# Editing a nanobody against the ParE toxin

The starting design was a nanobody modelled with all three CDR loops against the helices of ParE, the toxin of a type II toxin-antitoxin system from Pseudomonadota.

Target sequence: MLLLRKDAEADIRSAFKWYEHQKKGLGRVFIAEIDRVITSVEEQPELYAEVFGSVRRALSRRFPYAVYFVRRDLHVIILGVLHQRRHPAVWQKRF

Starting nanobody: EVQLVESGGGLVRAGGSLRLSCAASLRPAEFSLYSMGWFRQDPGKEREFVAAIYIVRGKASYPDSVKGRFTISKDNARNAVYLQMNNLKPEDTAVYYCAVLGLLRTDRESADYWGQGTQVTVSS

Modelled complex:
Amino acid sequence: MLLLRKDAEADIRSAFKWYEHQKKGLGRVFIAEIDRVITSVEEQPELYAEVFGSVRRALSRRFPYAVYFVRRDLHVIILGVLHQRRHPAVWQKRF
Amino acid sequence: EVQLVESGGGLVRAGGSLRLSCAASLRPAEFSLYSMGWFRQDPGKEREFVAAIYIVRGKASYPDSVKGRFTISKDNARNAVYLQMNNLKPEDTAVYYCAVLGLLRTDRESADYWGQGTQVTVSS
Repeated sequence: MLLLRKDAEADIRSAFKWYEHQKKGLGRVFIAEIDRVITSVEEQPELYAEVFGSVRRALSRRFPYAVYFVRRDLHVIILGVLHQRRHPAVWQKRF
Repeated sequence: EVQLVESGGGLVRAGGSLRLSCAASLRPAEFSLYSMGWFRQDPGKEREFVAAIYIVRGKASYPDSVKGRFTISKDNARNAVYLQMNNLKPEDTAVYYCAVLGLLRTDRESADYWGQGTQVTVSS
């Protein structure tokens, strides 16, 4: 079961708006890529290394963004969707 | 805030068809961020999930009770979703609600925003 935290939803919405402002339609391409990464995370979460405690990271191939998540019981919880250049302290304090 | 306006309900004989429409008051760019769906409710019962569509991919999902008979679709230009209901049965009689389910693909069968509902009555 896949769940998005409010922080992750806000991350996605902010990135979408930014890319859409850069070029009409680019936000939709970004969303499709993030959805692809999230689908892979849900299907095979163990393929992604833990980067901070139990938090795992999945990198987007097409955009400089990473998906941060944890597994809890039968759930995959998406904690954040952040630019790869963000300092780790910025997202670590969410956990 | 999102306003949802349903239309297309009515009375139809068993075996017939109806097409429901739902227009959303969203900015056009933001429509593709969401999953939307349809629920139905008999008086005195809980709302029942009927169909969902993940807007960005156009991917639909249905419970077994309507699978093969109902089809959800979208129109990005009109910020609208549709429910095509075929081979209707008396047990499909209900108030049908359009809903915004949440951002992106979600396994939630609950909604952030609801429409006012449209009555569908299937006579035997």

All structures and binding outcomes here came from computer prediction, not experiment. Residues are numbered sequentially along each chain, not by an antibody scheme.

In CDR1, Ala29 and Leu33 rested on the target's Phe16. In CDR2, Tyr54 and Arg57 made polar contacts with target Asp35, while Val56 lay against target Ile31. CDR3 contributed Leu103, Leu104 and a salt bridge from Arg105 to target Glu42. Each step edited the best design so far, the parent sequence.

## Leu104Gly

With Leu104Gly, the binder was predicted to bind less avidly. This CDR3 leucine had covered target Ile31, and the variant could not be placed reliably. Glycine probably gave up useful hydrophobic surface.

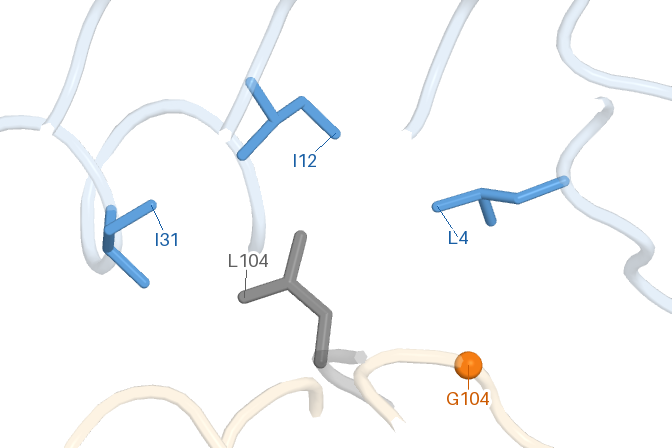
Leu104Gly laid onto the earlier pose near target Leu4, Ile12 and Ile31, with old side chains gray, new ones orange and target residues blue. Dashes in these pictures mark polar contacts in a single prediction; the text goes by what most predictions agree on, which may be fewer bonds.

## Arg57Pro

Predicted binding deteriorated after Arg57Pro. The salt bridge to target Asp35 gave way to an uncertain pose. Proline cannot pair with a carboxylate and may also have constrained CDR2.

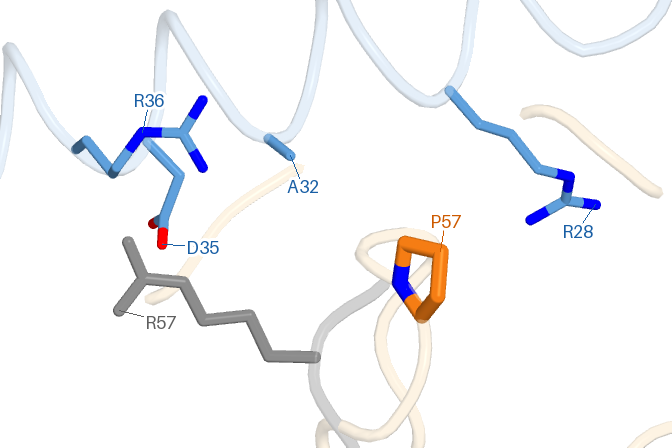
Arg57Pro near target Arg28, Ala32, Asp35 and Arg36.

## Ala29Ser

Following Ala29Ser, computed binding was about the same, and the parent sequence stayed. Alanine had touched target Phe16 and Glu20; serine kept only Phe16, suggesting that the Glu20 contact mattered little.

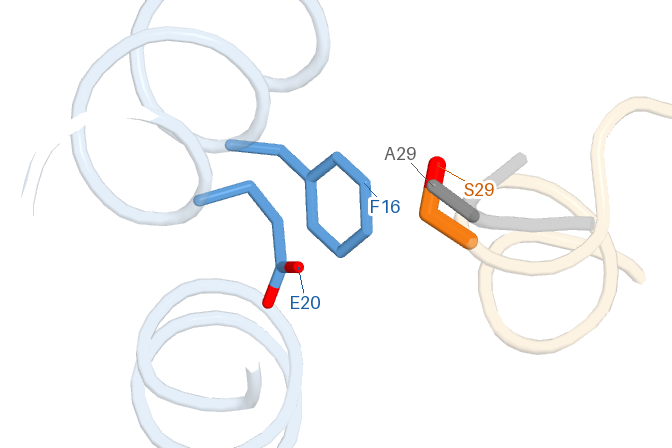
Ala29Ser beside target Phe16 and Glu20.

## Leu33Met and Leu103Trp

Leu33Met with Leu103Trp seemed unfavorable to modelled binding. Leu33 had packed against target Phe16 and Ile31, and Leu103 against target Glu9, Ile12 and Arg13. Both replacements were hydrophobic but differently shaped, and no dependable pose emerged to tell their effects apart.

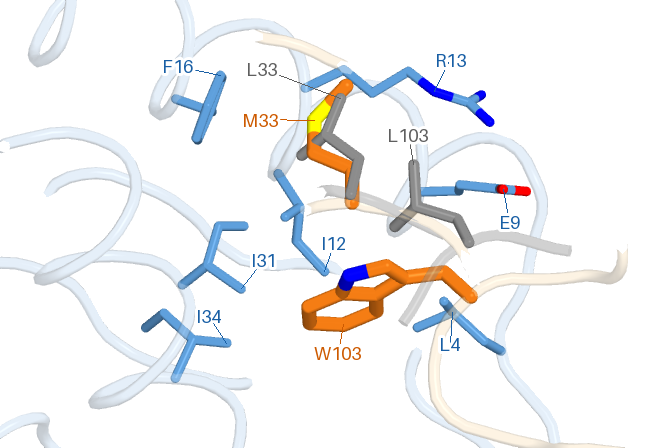
Leu33Met and Leu103Trp near target Glu9, Ile12, Arg13, Phe16 and Ile31.

## Arg57Trp and Leu103Tyr

With Arg57Trp and Leu103Tyr in place, the binder fell far below the parent sequence in the prediction. Rings replaced both the charge facing target Asp35 and the leucine on target Ile12. The pose was unresolved, and either edit could have been responsible.

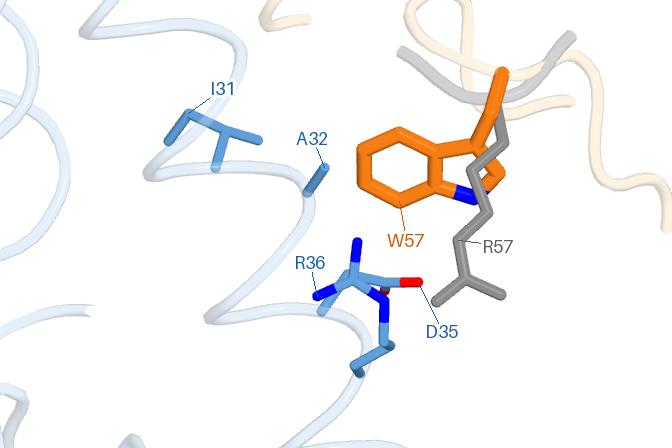
Arg57Trp near target Ile31, Ala32, Asp35 and Arg36.

## Leu33Ile and Arg57Tyr

Leu33Ile with Arg57Tyr worsened predicted binding. Isoleucine moved the branch point of the side chain covering target Phe16 and Ile31, while tyrosine removed the salt bridge to target Asp35. The model settled on no clear arrangement.

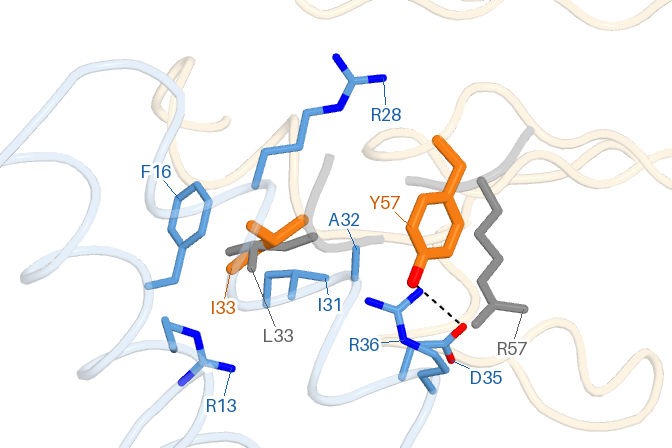
Leu33Ile and Arg57Tyr near target Phe16, Ile31 and Asp35.

## Ala29Leu and Ser32Asn

With Ala29Leu and Ser32Asn, the binder was expected to hold the target less avidly. Ala29 had sat against target Phe16 and Glu20, and Ser32 had grazed Phe16. Larger side chains may have crowded this spot, though the pose was too uncertain to say.

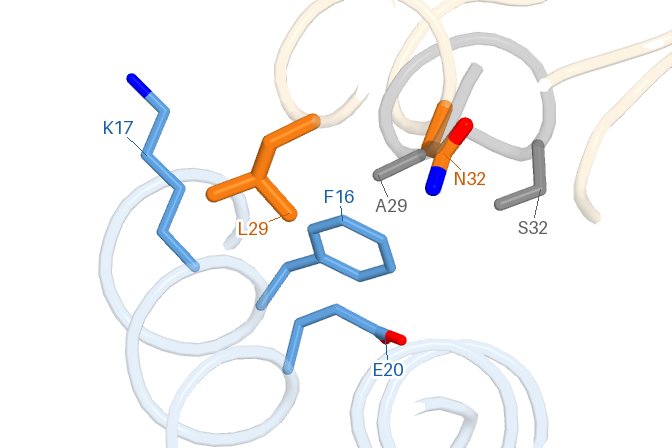
Ala29Leu and Ser32Asn near target Phe16, Lys17 and Glu20.

## Tyr34Asp and Arg57Asp

Computed binding deteriorated after Tyr34Asp and Arg57Asp. Tyr34 had only brushed target Arg13, whereas Arg57 had paired with target Asp35. Reversing that charge could have caused repulsion, but the edits came together and yielded no trustworthy pose.

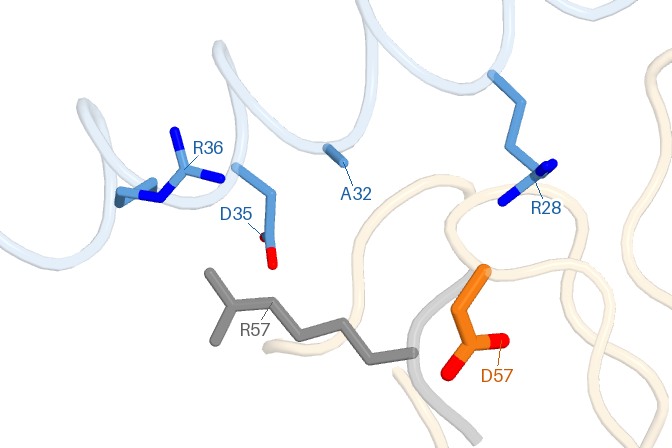
Arg57Asp near target Arg28, Ala32, Asp35 and Arg36.

## Leu104Gln

Following Leu104Gln, predicted binding was reduced. Packing on target Ile31 again gave way to an ill-defined pose. Glutamine is roughly leucine's size but polar, so bulk alone apparently did not suffice.

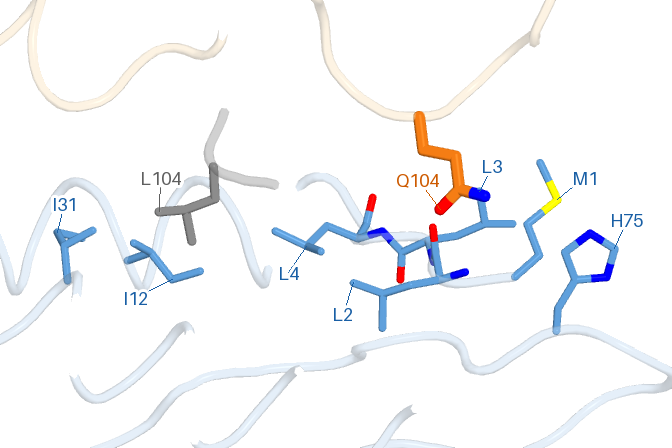
Leu104Gln laid onto the earlier pose near target Leu4, Ile12 and Ile31.

## Val56Leu

Val56Leu was strongly favorable to predicted binding and entered the parent sequence. Valine had reached only target Ile31; leucine also packed against target Asp35, so its extra length probably seated CDR2 better. Elsewhere, binder Asp112 gained a salt bridge to target Lys6, although like charges also drew close: binder Arg108 to target Lys6, and binder Asp112 to target Glu9.

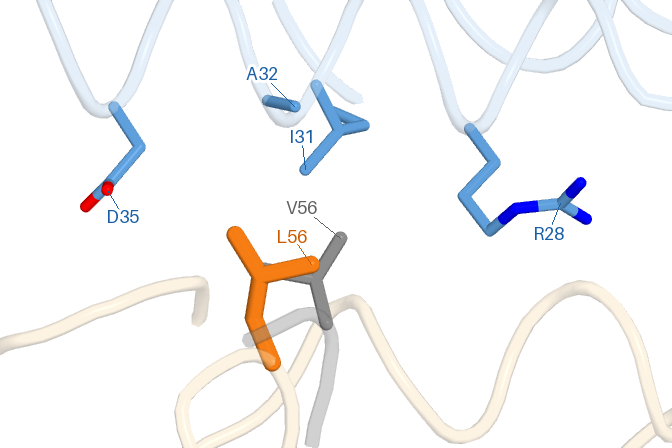
Val56Leu beside target Arg28, Ile31, Ala32 and Asp35.

## Ser32Asp and Ser35Thr

With Ser32Asp and Ser35Thr, the binder was predicted to outbind the parent sequence, and both were carried forward. Neither serine had held a steady contact. Asp32 now packed against target Arg28 and formed a salt bridge with it, while Thr35 stayed off the target. Binder Glu30 also gained packing on target Phe16, and Leu104 on target Ile12. The charge pair offered a plausible explanation, but neither edit was tested alone.

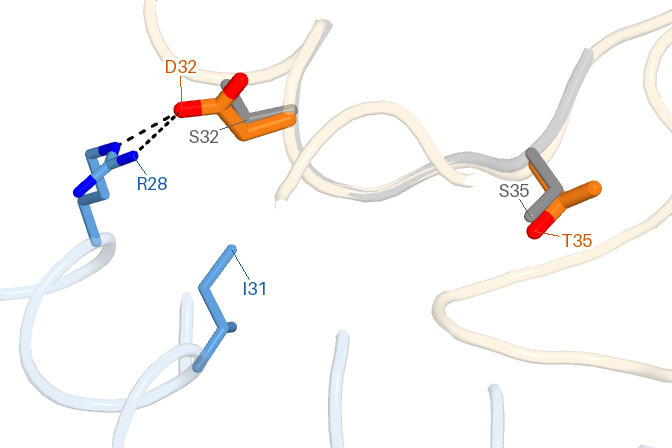
Ser32Asp and Ser35Thr with target Arg28 and Ile31.

## Leu33Arg and Tyr34Lys

Leu33Arg with Tyr34Lys sharply worsened modelled binding. The binder adopted a different pose, losing Leu33's packing on target Phe16 and Ile31 and Tyr34's light touch on target Arg13. Both new residues paired with target Asp35, and Arg33 also packed on target Ile38 and hydrogen-bonded to target Thr39. The new salt bridges apparently could not replace the original fit.

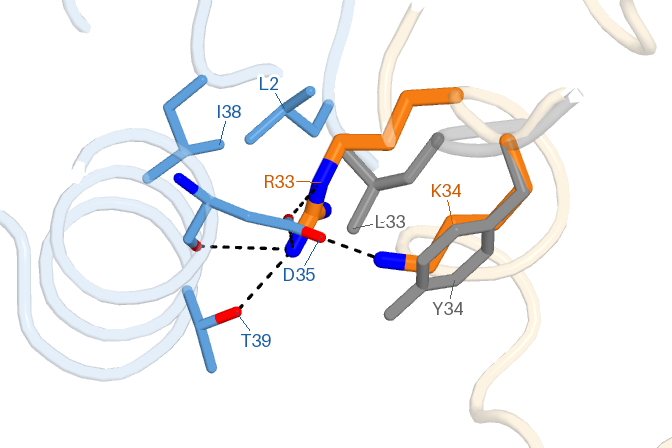
Leu33Arg and Tyr34Lys near target Asp35, Ile38 and Thr39, with the old binder laid onto the new pose.

## Ala29Pro and Leu103Phe

With Ala29Pro and Leu103Phe, the binder was predicted to bind far less avidly. Pro29 packed on target Phe16, which alanine had by then only skimmed. Phe103 kept leucine's packing on target Glu9, Ile12 and Arg13 but lost the backbone hydrogen bond to Glu9. Binder Glu30 also left target Phe16, and Leu56 left target Ile31, suggesting that one or both rings had disturbed the wider fit.

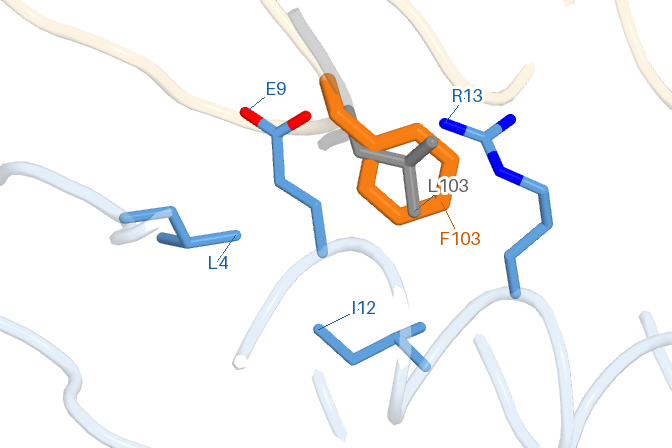
Leu103Phe beside target Leu4, Glu9, Ile12 and Arg13.

## Leu56Val

Predicted binding deteriorated greatly after the reversion Leu56Val. Valine kept target Asp35 but lost target Ile31. Although binder Arg57 gained packing on Asp35, Leu103 lost its backbone hydrogen bond to target Glu9, hinting that position 56 influenced how the whole nanobody sat.

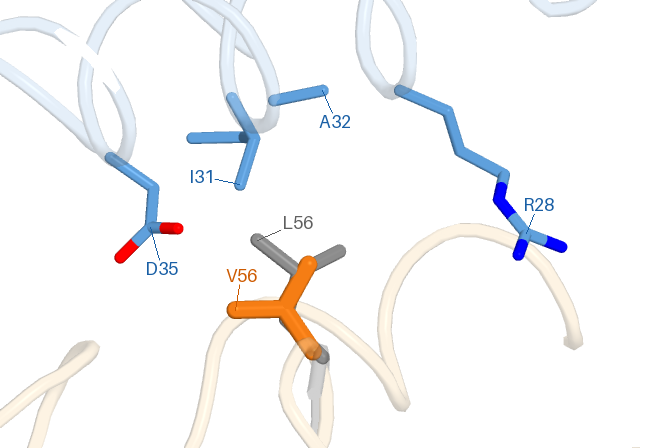
Leu56Val beside target Arg28, Ile31, Ala32 and Asp35.

## Arg105Gly

Following Arg105Gly, computed binding was enhanced, and the edit joined the parent sequence. Arginine had packed on target Leu2 and paired with target Glu42; glycine only grazed Leu2. Binder Arg57 gained a hydrogen bond to target Thr39, while Leu56 lost its packing on target Ile31 and Leu104 its packing on target Ile12. These contacts did not explain the gain, though glycine may have let CDR3 relax.

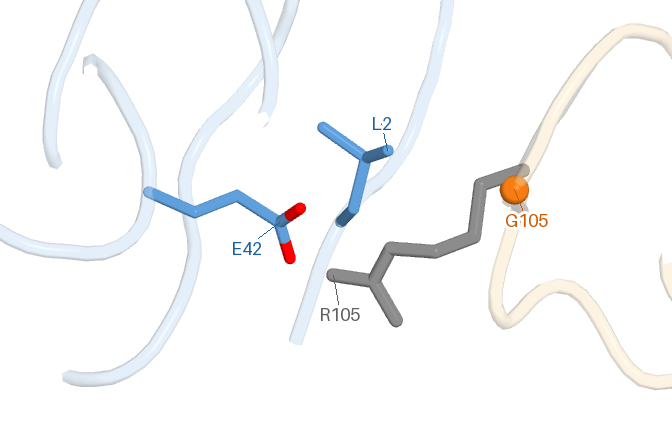
Arg105Gly near target Leu2 and Glu42.

## Leu56Val alongside Gly105

In the new parent sequence, Leu56Val was highly unfavorable to predicted binding. Leucine had packed on target Asp35, whereas valine merely brushed target Ile31. Binder Ala29, Tyr34 and Leu103 picked up contacts with target Phe16, Arg13 and Leu4, respectively, but Leu103's backbone hydrogen bond to target Glu9 vanished again. Leucine's longer reach still seemed important.

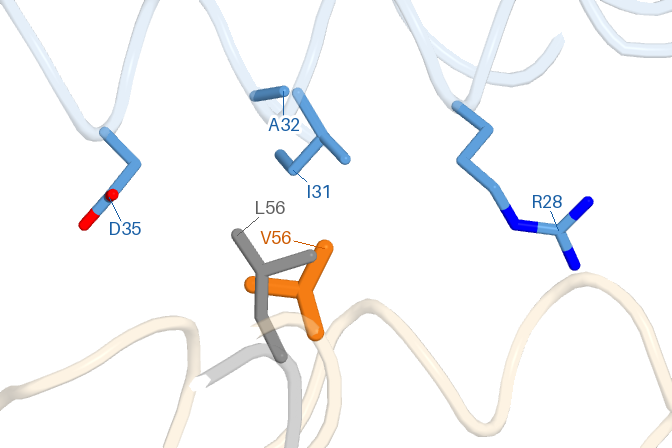
Leu56Val near target Arg28, Ile31, Ala32 and Asp35.

## Leu104Tyr

With Leu104Tyr in place, the modelled binder badly underperformed the parent sequence. Leucine had lightly touched target Ile12, Ile31, Ile34 and Ile38. Tyrosine packed on target Leu2, Leu4 and Ile38 and hydrogen-bonded to target Asp35, and binder Leu33 and Leu103 gained contacts too. However, binder Glu30 left target Phe16, and Asp107 lost its packing on target Met1 and its backbone pairing with target Leu2. The ring probably made room for itself at their expense.

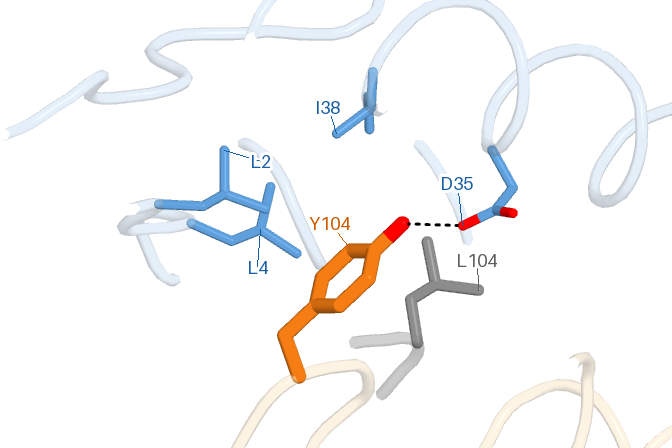
Leu104Tyr near target Leu2, Leu4, Asp35 and Ile38, with the old binder laid onto the new pose.

## The final design

The best design carried Ser32Asp, Ser35Thr, Val56Leu and Arg105Gly. It was predicted to bind far better than the start, with a confidently modelled interface.

Final nanobody: EVQLVESGGGLVRAGGSLRLSCAASLRPAEFDLYTMGWFRQDPGKEREFVAAIYILRGKASYPDSVKGRFTISKDNARNAVYLQMNNLKPEDTAVYYCAVLGLLGTDRESADYWGQGTQVTVSS

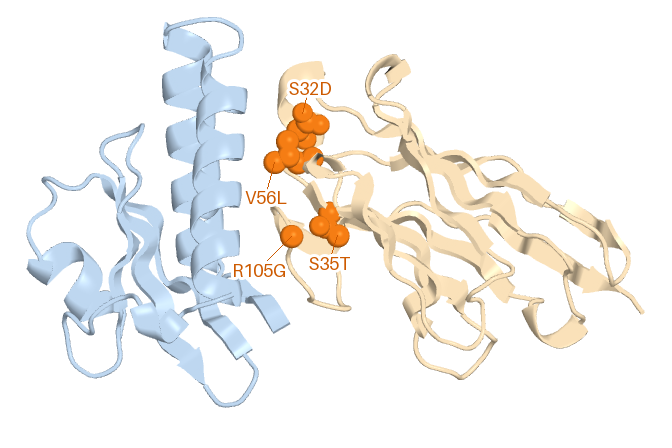
The final complex, with the target pale blue, the binder pale orange and side chains differing from the start as orange spheres.

## What ParE wants from a binder

The predictions favored leucines against the target's helices. The clearest case was binder position 56, beside target Ile31 and Asp35, where leucine beat valine in every background. Leucine at 104 outdid glycine, glutamine and tyrosine. Keeping Leu33 on target Phe16 and Ile31, and Leu103 on target Glu9 and Ile12, was also favored, although these were changed only in paired edits.

Around them, the models favored Arg57 facing target Asp35 and, less certainly, Asp32 facing target Arg28. They also retained Tyr54's hydrogen bond to target Asp35, Asp107's backbone pairing with target Leu2 and Asp112's salt bridge to target Lys6, none of which was edited. Position 29 tolerated a small serine, and position 105 did better as glycine, even without its salt bridge.

The predictions argued against aromatic rings at binder positions 103 and 104, replacing Arg57, and putting positive charges at 33 and 34 together. Added contacts tended not to help when they displaced the existing fit.